# Side-chain substitutions in a minibinder against a Marinomonas YraN family protein

The target is a YraN family protein from Marinomonas, possibly a single domain of it.

Target sequence: MQRKQAQTNDLPLKKTIGNQAEKLAKLFLENENLTFIENNFLCQFGEIDLIFTDSNSIIFVEVRYRSSKSRGSAAESITLSKQRKVSKSAQYWLKKQQLELSPIRFDAILFDGEVSINNLNWIKAIF

Its binding site combines a helical face with strands and neighbouring loops, which the 77-residue minibinder meets with two helices.

Starting binder sequence: EARRRRRRISDEEFDRLLEFYLEALRELNEMLQALENKGHLSPGERRLYAALRAAAAKVQRRLAELFARQDDEEDDD

A model of the two together, with the target as the first chain:
């Protein structure tokens, strides 16, 4: 398979890093004894990267990657506007699953620098 | 008309209620996480844990009701 043009390197690289981050986040959370439900849930209100349960709550997980030079970017990207979109998407999902009474939690997994287990930070109850 | 009166919630009021319930949920989840991190809970702490879980479920019910009001404001599916 020959490499496509140089312009495709930017787009595939970003998608590849994002896909790698989500894959590692999923494996990490499974090793922390959370039960995987779904990834990349998309609806009219937005999207949710990962959905898990710990037997007590449904846990909606946002996966973020940041370079060391963008230390504030992760906090910046979880704005009130983003929180609203994620919350609407979560409510839509809960309604479809008939789980409206289930306790819920919003977590984040942040990769600081390269996407690797060593750079993974799990922030529970981030909002 | 009558339906509009019952379901008229401004975007500003919706956002304020959403923020209120999300903050309550965040605080409850922080307290639940603190108890879970202890590993061992006294009988009183187990009762507190159950109460906090019930409160979090109640906040989630309020969130679901809030979003259901937004859905009813639209005439189409």
């Amino acid at each position: 398979m020959q490499r496509k043009q140089a312009q495709t390197n930017d787009l595939p690289l970003k998608k590849t890093i994002g896909n790698q981050a989500e894959k590692l986040a999923k494996l990490f959370l499974e090793n922390e004894n959370l039960t995987f439900i779904e990834n990349n849930f998309l609806c009219q209100f937005g999207e949710i990267d990962l959905i898990f349960t710990d037997s007590n709550s449904i846990i909606f997980v946002e996966v973020r990657y940041r370079s060391s030079k963008s230390r504030g970017s992760a906090a910046e990207s979880i704005t009130l506007s983003k929180q609203r979109k994620v919350s609407k998407s979560a409510q839509y999902w809960l309604k479809k699953q008939q789980l409206e009474l289930s306790p819920i939690r919003f977590d984040a997994i942040l990769f600081d620098g390269e996407v690797s287990i060593n750079n993974l930070n799990w922030i529970k109850a981030i909002f | 008309e009558a339906r509009r009166r019952r379901r008229r919630i401004s975007d500003e009021e919706f956002d304020r209620l959403l923020e209120f319930y999300l903050e309550a949920l965040r605080e409850l989840n922080e307290m639940l996480q603190a108890l879970e991190n202890k590993g061992h809970l006294s009988p009183g702490e187990r009762r507190l844990y159950a109460a906090l879980r019930a409160a979090a479920a109640k906040v989630q019910r309020r969130l679901a009701e809030l979003f259901a009001r937004q859905d009813d404001e639209e005439d189409d599916d």

The target's helical face presents Arg84, Ser87, Lys88 and Gln91, its strands contribute Ile104, Arg105, Phe106 and Lys124, and its loops supply Asn56 and Phe127. All structures and binding effects described here are computed, so experiments might show something different. Each design is made from, and compared with, the parent sequence, meaning the best one so far.

1. Arg26→Met replaces an arginine on the binder's first helix that rests against target Phe127. Once it is in the sequence, affinity is predicted to be lower. Methionine still meets Phe127, but binder Gln33 loses its hydrogen bond to target Lys124. The missing charge or the lost bond may be responsible, and arginine stays.

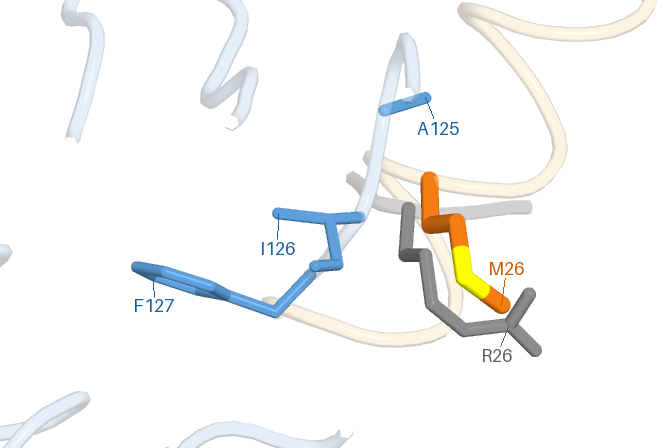
Arg26→Met beside target Ala125, Ile126 and Phe127, with the old side chain gray, the new one orange and target residues blue. Throughout, dashed lines are the polar contacts of just the one model drawn; the text follows the consensus of the predictions, so the two can differ.

2. Glu19→Ala removes a first-helix carboxylate that forms a salt bridge with target Arg84. Set against the parent sequence, the variant is modelled as a roughly equivalent binder, and it is not kept. Alanine has no lasting contact with the target. The bridge seems dispensable, perhaps because binder Asp15 also pairs with Arg84.

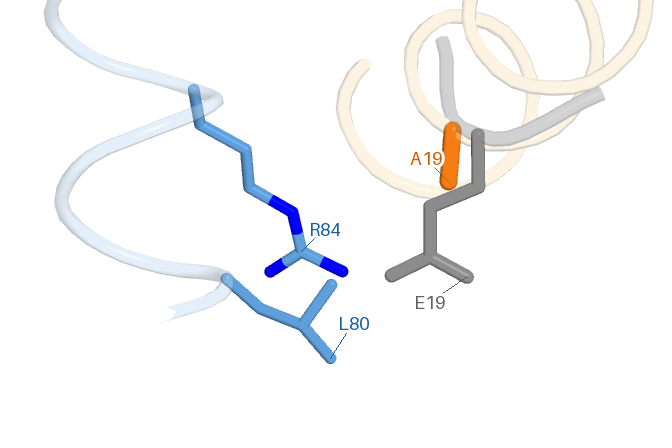
Glu19→Ala with target Leu80 and Arg84.

3. Asn29→Tyr alters a first-helix residue that hydrogen-bonds to the backbone of target Ile104 and lies against target Arg105. The prediction suggests much poorer binding, so asparagine remains. The variant cannot be placed reliably on the target. Plausibly, a bulky ring does not fit where the small amide approaches the strand.

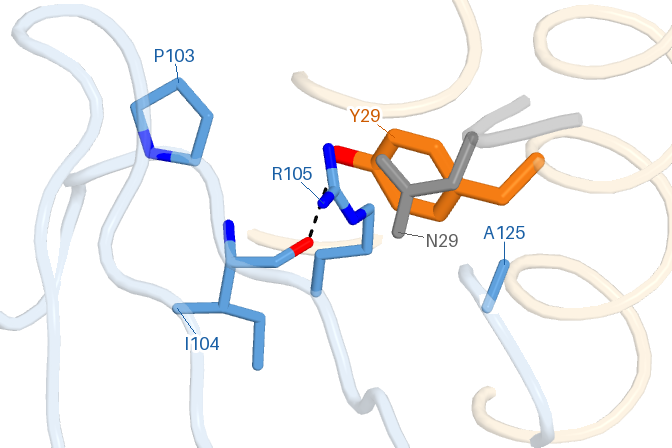
Asn29→Tyr with target Pro103, Ile104, Arg105 and Ala125.

4. Arg26→Lys exchanges the arginine lying on target Phe127 for another basic residue. Should the binder carry it, affinity is expected to rise. Lysine keeps both the Phe127 contact and the charge. Its slimmer tip may fit more easily, although the contacts show no difference. This design becomes the parent sequence.

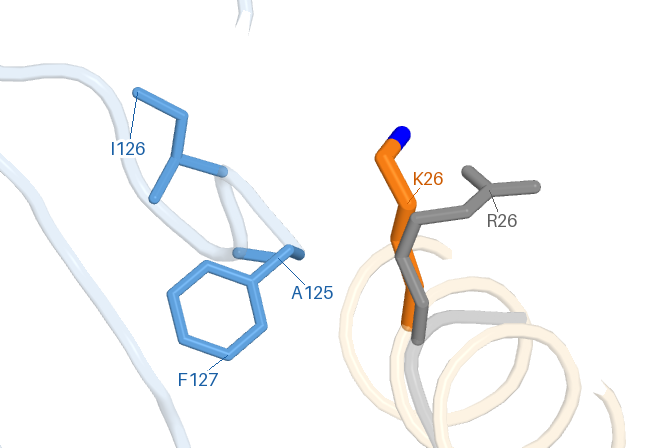
Arg26→Lys with target Ala125, Ile126 and Phe127.

5. Phe67→Glu puts an acid in place of a second-helix ring that covers target Ser87, Lys88 and Gln91. With it in the sequence, predicted affinity is about unchanged. Glutamate touches Ser87 and Lys88 and hydrogen-bonds to the serine, while binder Gln60 trades its bonds to target Gln91 and the Glu100 backbone for one to the Ser102 backbone. The new polar contacts may offset the lost ring. Phenylalanine is retained.

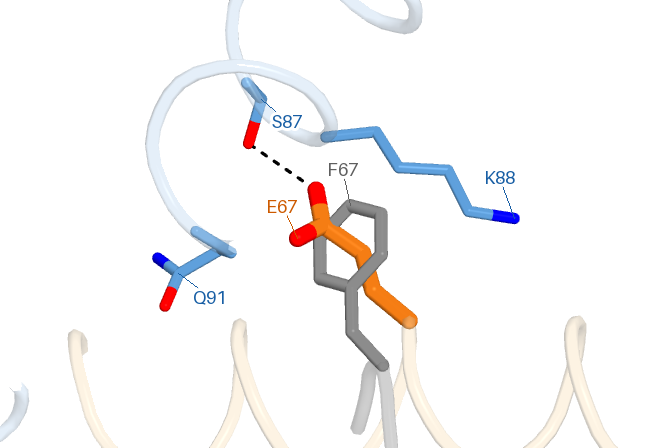
Phe67→Glu with target Ser87, Lys88 and Gln91.

6. Lys26→Pro replaces the lysine that leans on target Phe127. Compared with the parent sequence, this variant is predicted to be a far weaker binder and is discarded. No dependable bound arrangement emerges. Proline lacks the amide hydrogen needed for helical hydrogen bonding, so it probably distorts the first helix within the binding face.

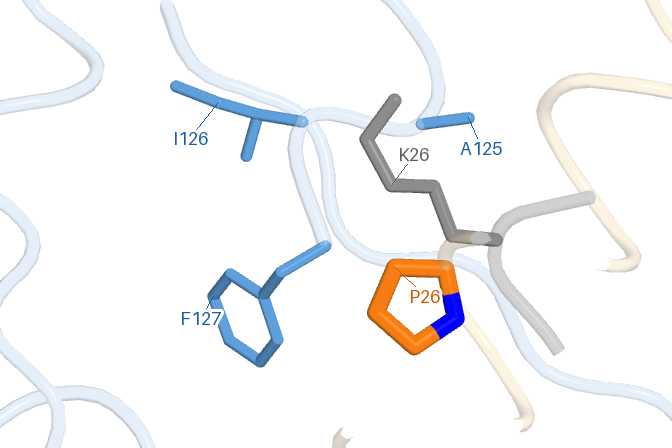
Lys26→Pro with target Ala125, Ile126 and Phe127.

7. Phe67→Thr places a small, branched residue where the ring spans target Ser87, Lys88 and Gln91. The calculation points to poorer binding, and the parent sequence stands. Threonine reaches Lys88 and Gln91 but not Ser87, and binder Asp71 gains a contact with target Phe45. Since phenylalanine and glutamate both reach Ser87, length may matter more here than aromatic character.

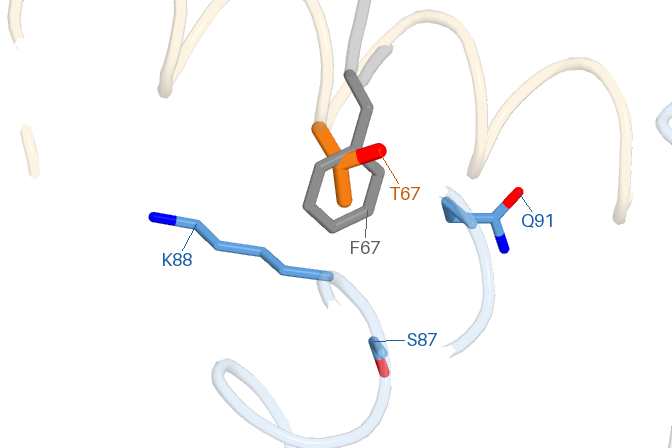
Phe67→Thr with target Ser87, Lys88 and Gln91.

8. Leu22→Gly removes a first-helix side chain that, in the current parent sequence, touches target Phe127. If the binder carries it, affinity is expected to fall sharply. Glycine makes no persistent target contact, though binder Val- and Leu-sized packing is not the only possible loss: glycine also tends to loosen helices. A new contact between binder Gln33 and target Arg105 apparently does not compensate. Leucine stays.

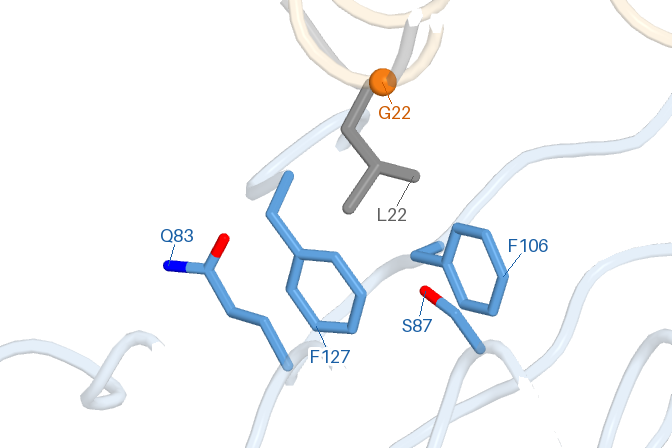
Leu22→Gly with target Gln83, Ser87, Phe106 and Phe127.

9. Arg53→Gln shortens a second-helix residue that lies against target Asn56 and hydrogen-bonds to its backbone. Once glutamine is present, computed affinity is essentially the same. The new side chain only grazes Asn56, which suggests that the arginine's bond contributes little. The substitution is not carried forward.

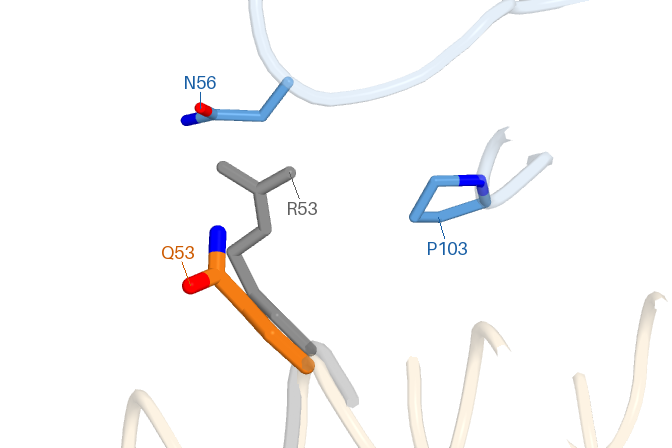
Arg53→Gln with target Asn56 and Pro103.

10. Leu25→Phe enlarges a first-helix residue nestled against target Ile104 and Phe106. Relative to the parent sequence, the variant is modelled as a much weaker binder and is dropped. Phenylalanine touches the same residues, so the contacts do not explain the result. The larger, rigid ring may fit awkwardly against the strand.

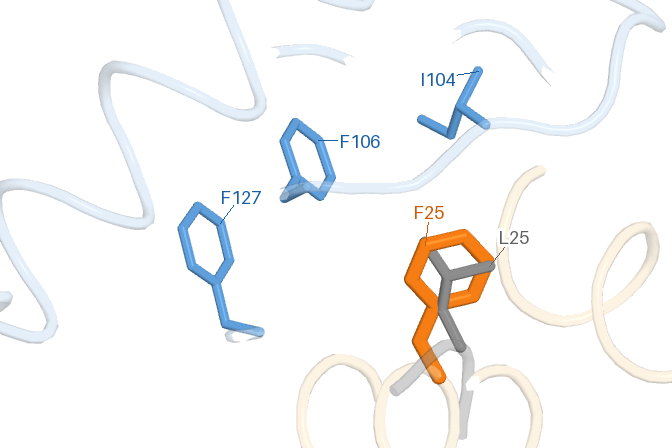
Leu25→Phe with target Ile104, Phe106 and Phe127.

11. Lys26→Tyr introduces an aromatic ring where lysine meets target Phe127. Modelling suggests far poorer binding, and lysine is kept. Tyrosine touches target Ala125 as well as Phe127, so broader contact is not sufficient. Taken with methionine and proline, it implies a preference for a flexible, positively charged residue, although no acidic partner is evident.

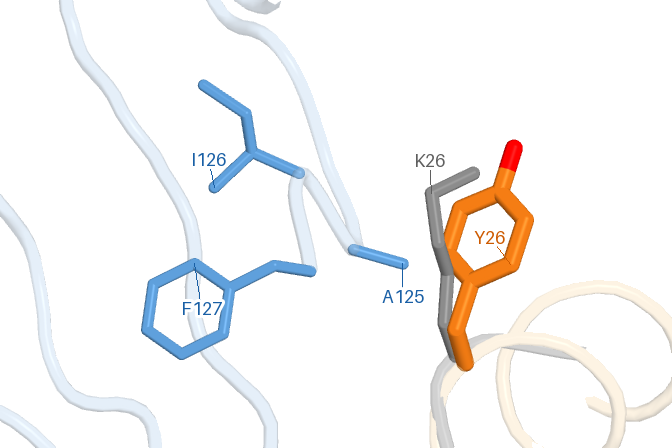
Lys26→Tyr with target Ala125, Ile126 and Phe127.

12. Arg53→Glu reverses the charge of the residue bonded to the backbone of target Asn56. Should the binder carry it, predicted affinity falls. Glutamate holds no stable target contact. Because neutral glutamine is tolerated with little contact, the negative charge is the likelier cause, perhaps through repulsion from target Asp54. Arginine remains.

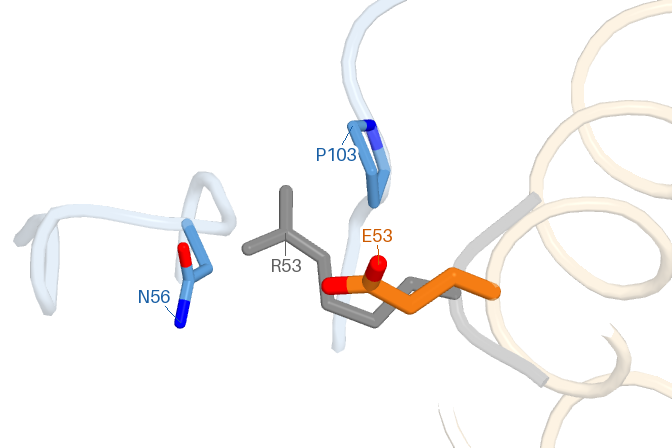
Arg53→Glu with target Asn56 and Pro103.

13. Gln33→Val puts a compact hydrophobic residue in place of a first-helix glutamine that touches target Lys124. With valine in the sequence, affinity is predicted to be higher. It sits against both Arg105 and Lys124 of the target, whose long hydrocarbon stems probably offer a nonpolar surface despite their charged ends. The substitution joins Lys26 in the parent sequence.

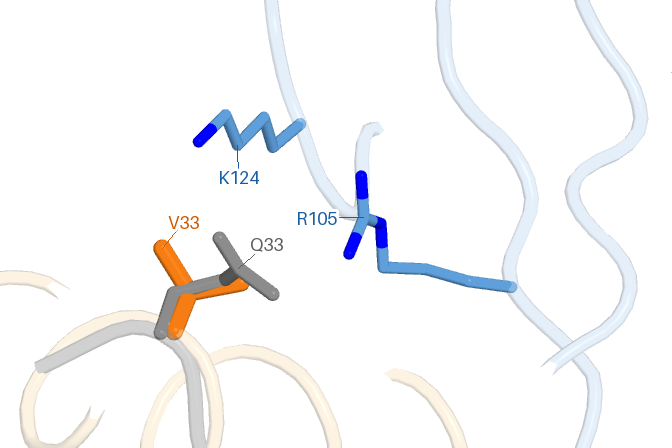
Gln33→Val with target Arg105 and Lys124.

14. Glu30→Phe changes a first-helix residue that only brushes target Ala125. Set against the parent sequence, the variant is a weaker binder in the prediction and is not adopted. The ring likewise hardly reaches Ala125, while binder Glu36 gains a salt bridge with target Arg105. These contacts leave the decline unexplained, though an unburied hydrophobic ring may be unfavourable.

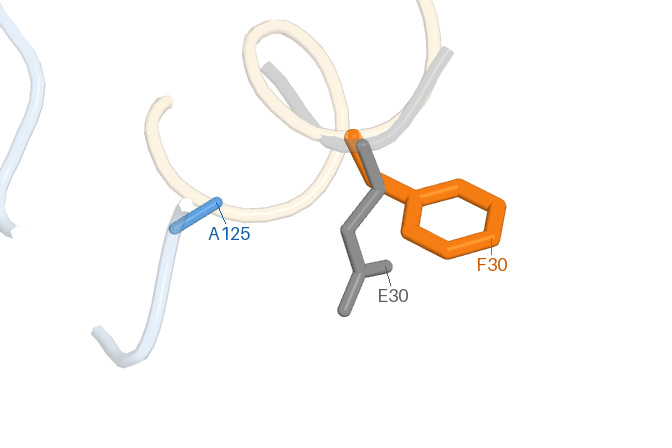
Glu30→Phe with target Ala125.

15. Leu25→His brings a polar ring to the position lying against target Ile104 and Phe106. The calculation suggests better binding. Histidine touches Ile104 and hydrogen-bonds to its backbone, while binder Asn29 loses its own bond there. Binder Gln60 shifts its bonds from target Gln91 and Glu100 to the Ser102 backbone, binder Glu36 bonds to target Asn56, and binder Phe14 meets target Arg84. Smaller than phenylalanine and able to bond to the strand, histidine may reseat the binder more favourably. This design becomes the parent sequence.

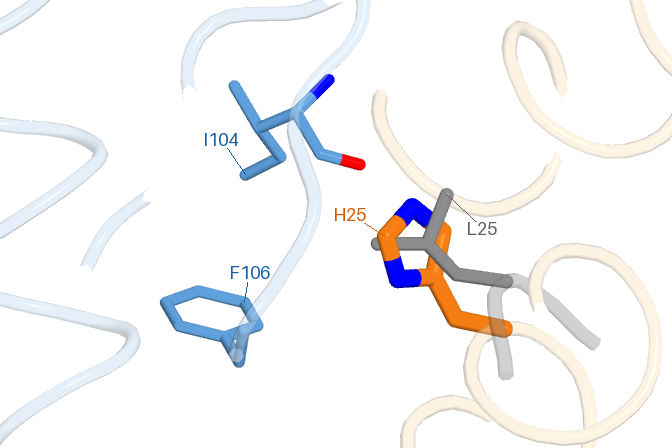
Leu25→His with target Ile104 and Phe106.

16. Gln70→Trp replaces a second-helix amide that hydrogen-bonds to target Lys88. If the binder carries it, affinity is expected to drop steeply. Tryptophan merely skims target Phe45 and Lys88. Among other shifts, binder Phe14 moves from target Arg84 to Lys88, and binder Glu36 loses its bond to target Asn56. The bulky ring seems to sacrifice a polar contact and displace the binder, so glutamine stays.

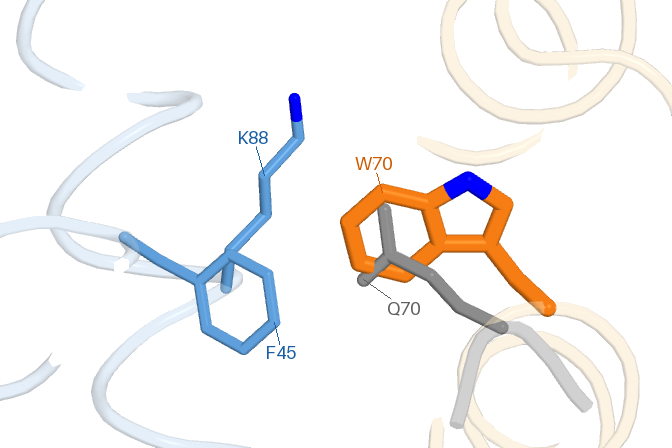
Gln70→Trp with target Phe45 and Lys88, the old binder superimposed on the new pose.

17. Glu23→Ala trims a first-helix residue that has no consistent target contact. Once it is made, modelled affinity is about unchanged. Alanine does not engage the target either, as expected for a position outside the interface. The parent sequence is retained.

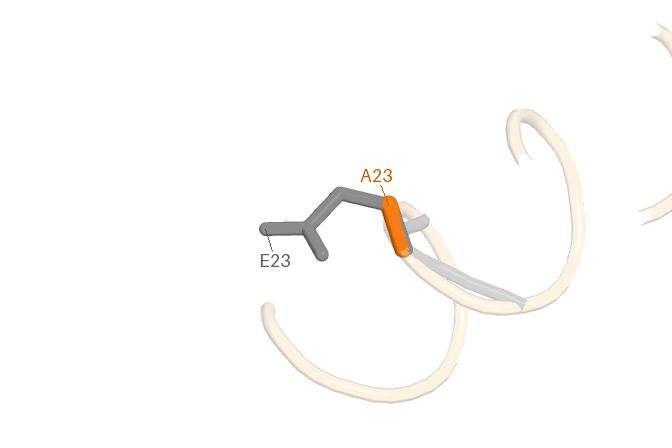
Glu23→Ala, with no target residue near enough to be drawn.

18. Leu22→Met exchanges a leucine, now resting on target Gln83, for a more flexible hydrophobic residue. Against the parent sequence, the variant is predicted to bind about equally well and is not kept. Methionine touches target Gln83 and Arg84, while binder Phe14 loses its Arg84 contact. Unlike glycine, either residue appears to supply enough bulk and helical support.

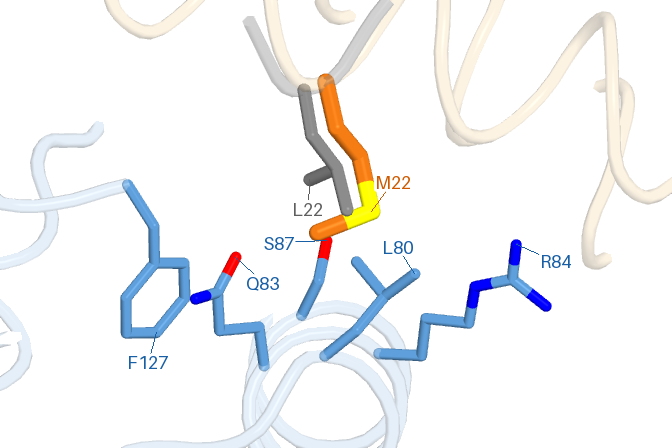
Leu22→Met with target Leu80, Gln83, Arg84, Ser87 and Phe127.

The best design overall carries Leu25→His + Arg26→Lys + Gln33→Val. It is predicted to bind far better than the starting sequence, and its interface is modelled with confidence.

Final binder sequence: EARRRRRRISDEEFDRLLEFYLEAHKELNEMLVALENKGHLSPGERRLYAALRAAAAKVQRRLAELFARQDDEEDDD

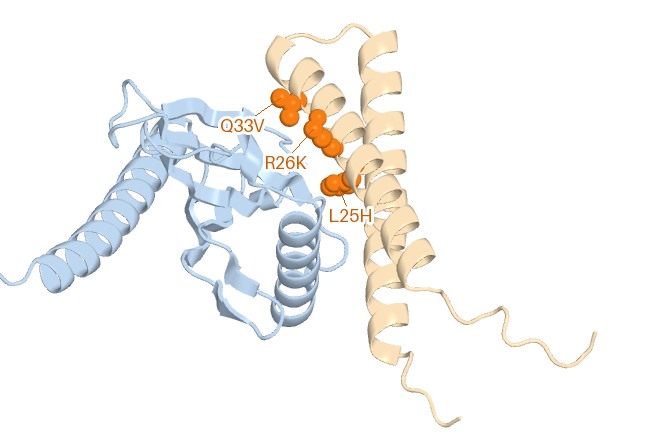
The final complex, with the target pale blue, the binder pale orange and the side chains that differ from the start as orange spheres.

The predictions favour a first helix fitted closely to the target's strands and terminal loop. At binder position 25 they prefer histidine, which bonds to the backbone of target Ile104. Position 26 does best with a flexible cation, lysine above arginine, against target Phe127. Position 29 favours the small asparagine over tyrosine, and position 33 a compact hydrophobic residue against target Arg105 and Lys124. Position 22 accepts leucine or methionine.

On the target's helical face, the favoured design sets binder Phe14, Asp15 and Leu18 around target Arg84, and binder Gln70 and Asp71 against target Lys88, although of these only Gln70 is varied. Binder position 67 appears to need enough reach to meet target Ser87, which phenylalanine and glutamate provide and threonine does not. Alanine at binder position 19 or 23, or glutamine at 53, makes little predicted difference.

The predictions disfavour large aromatic substitutions at binder positions 25, 26, 29, 30 and 70, as well as glycine at 22, proline or loss of charge at 26, and an acid at 53. Overall, they reward modestly sized side chains matched to the local backbone and surface, rather than added bulk.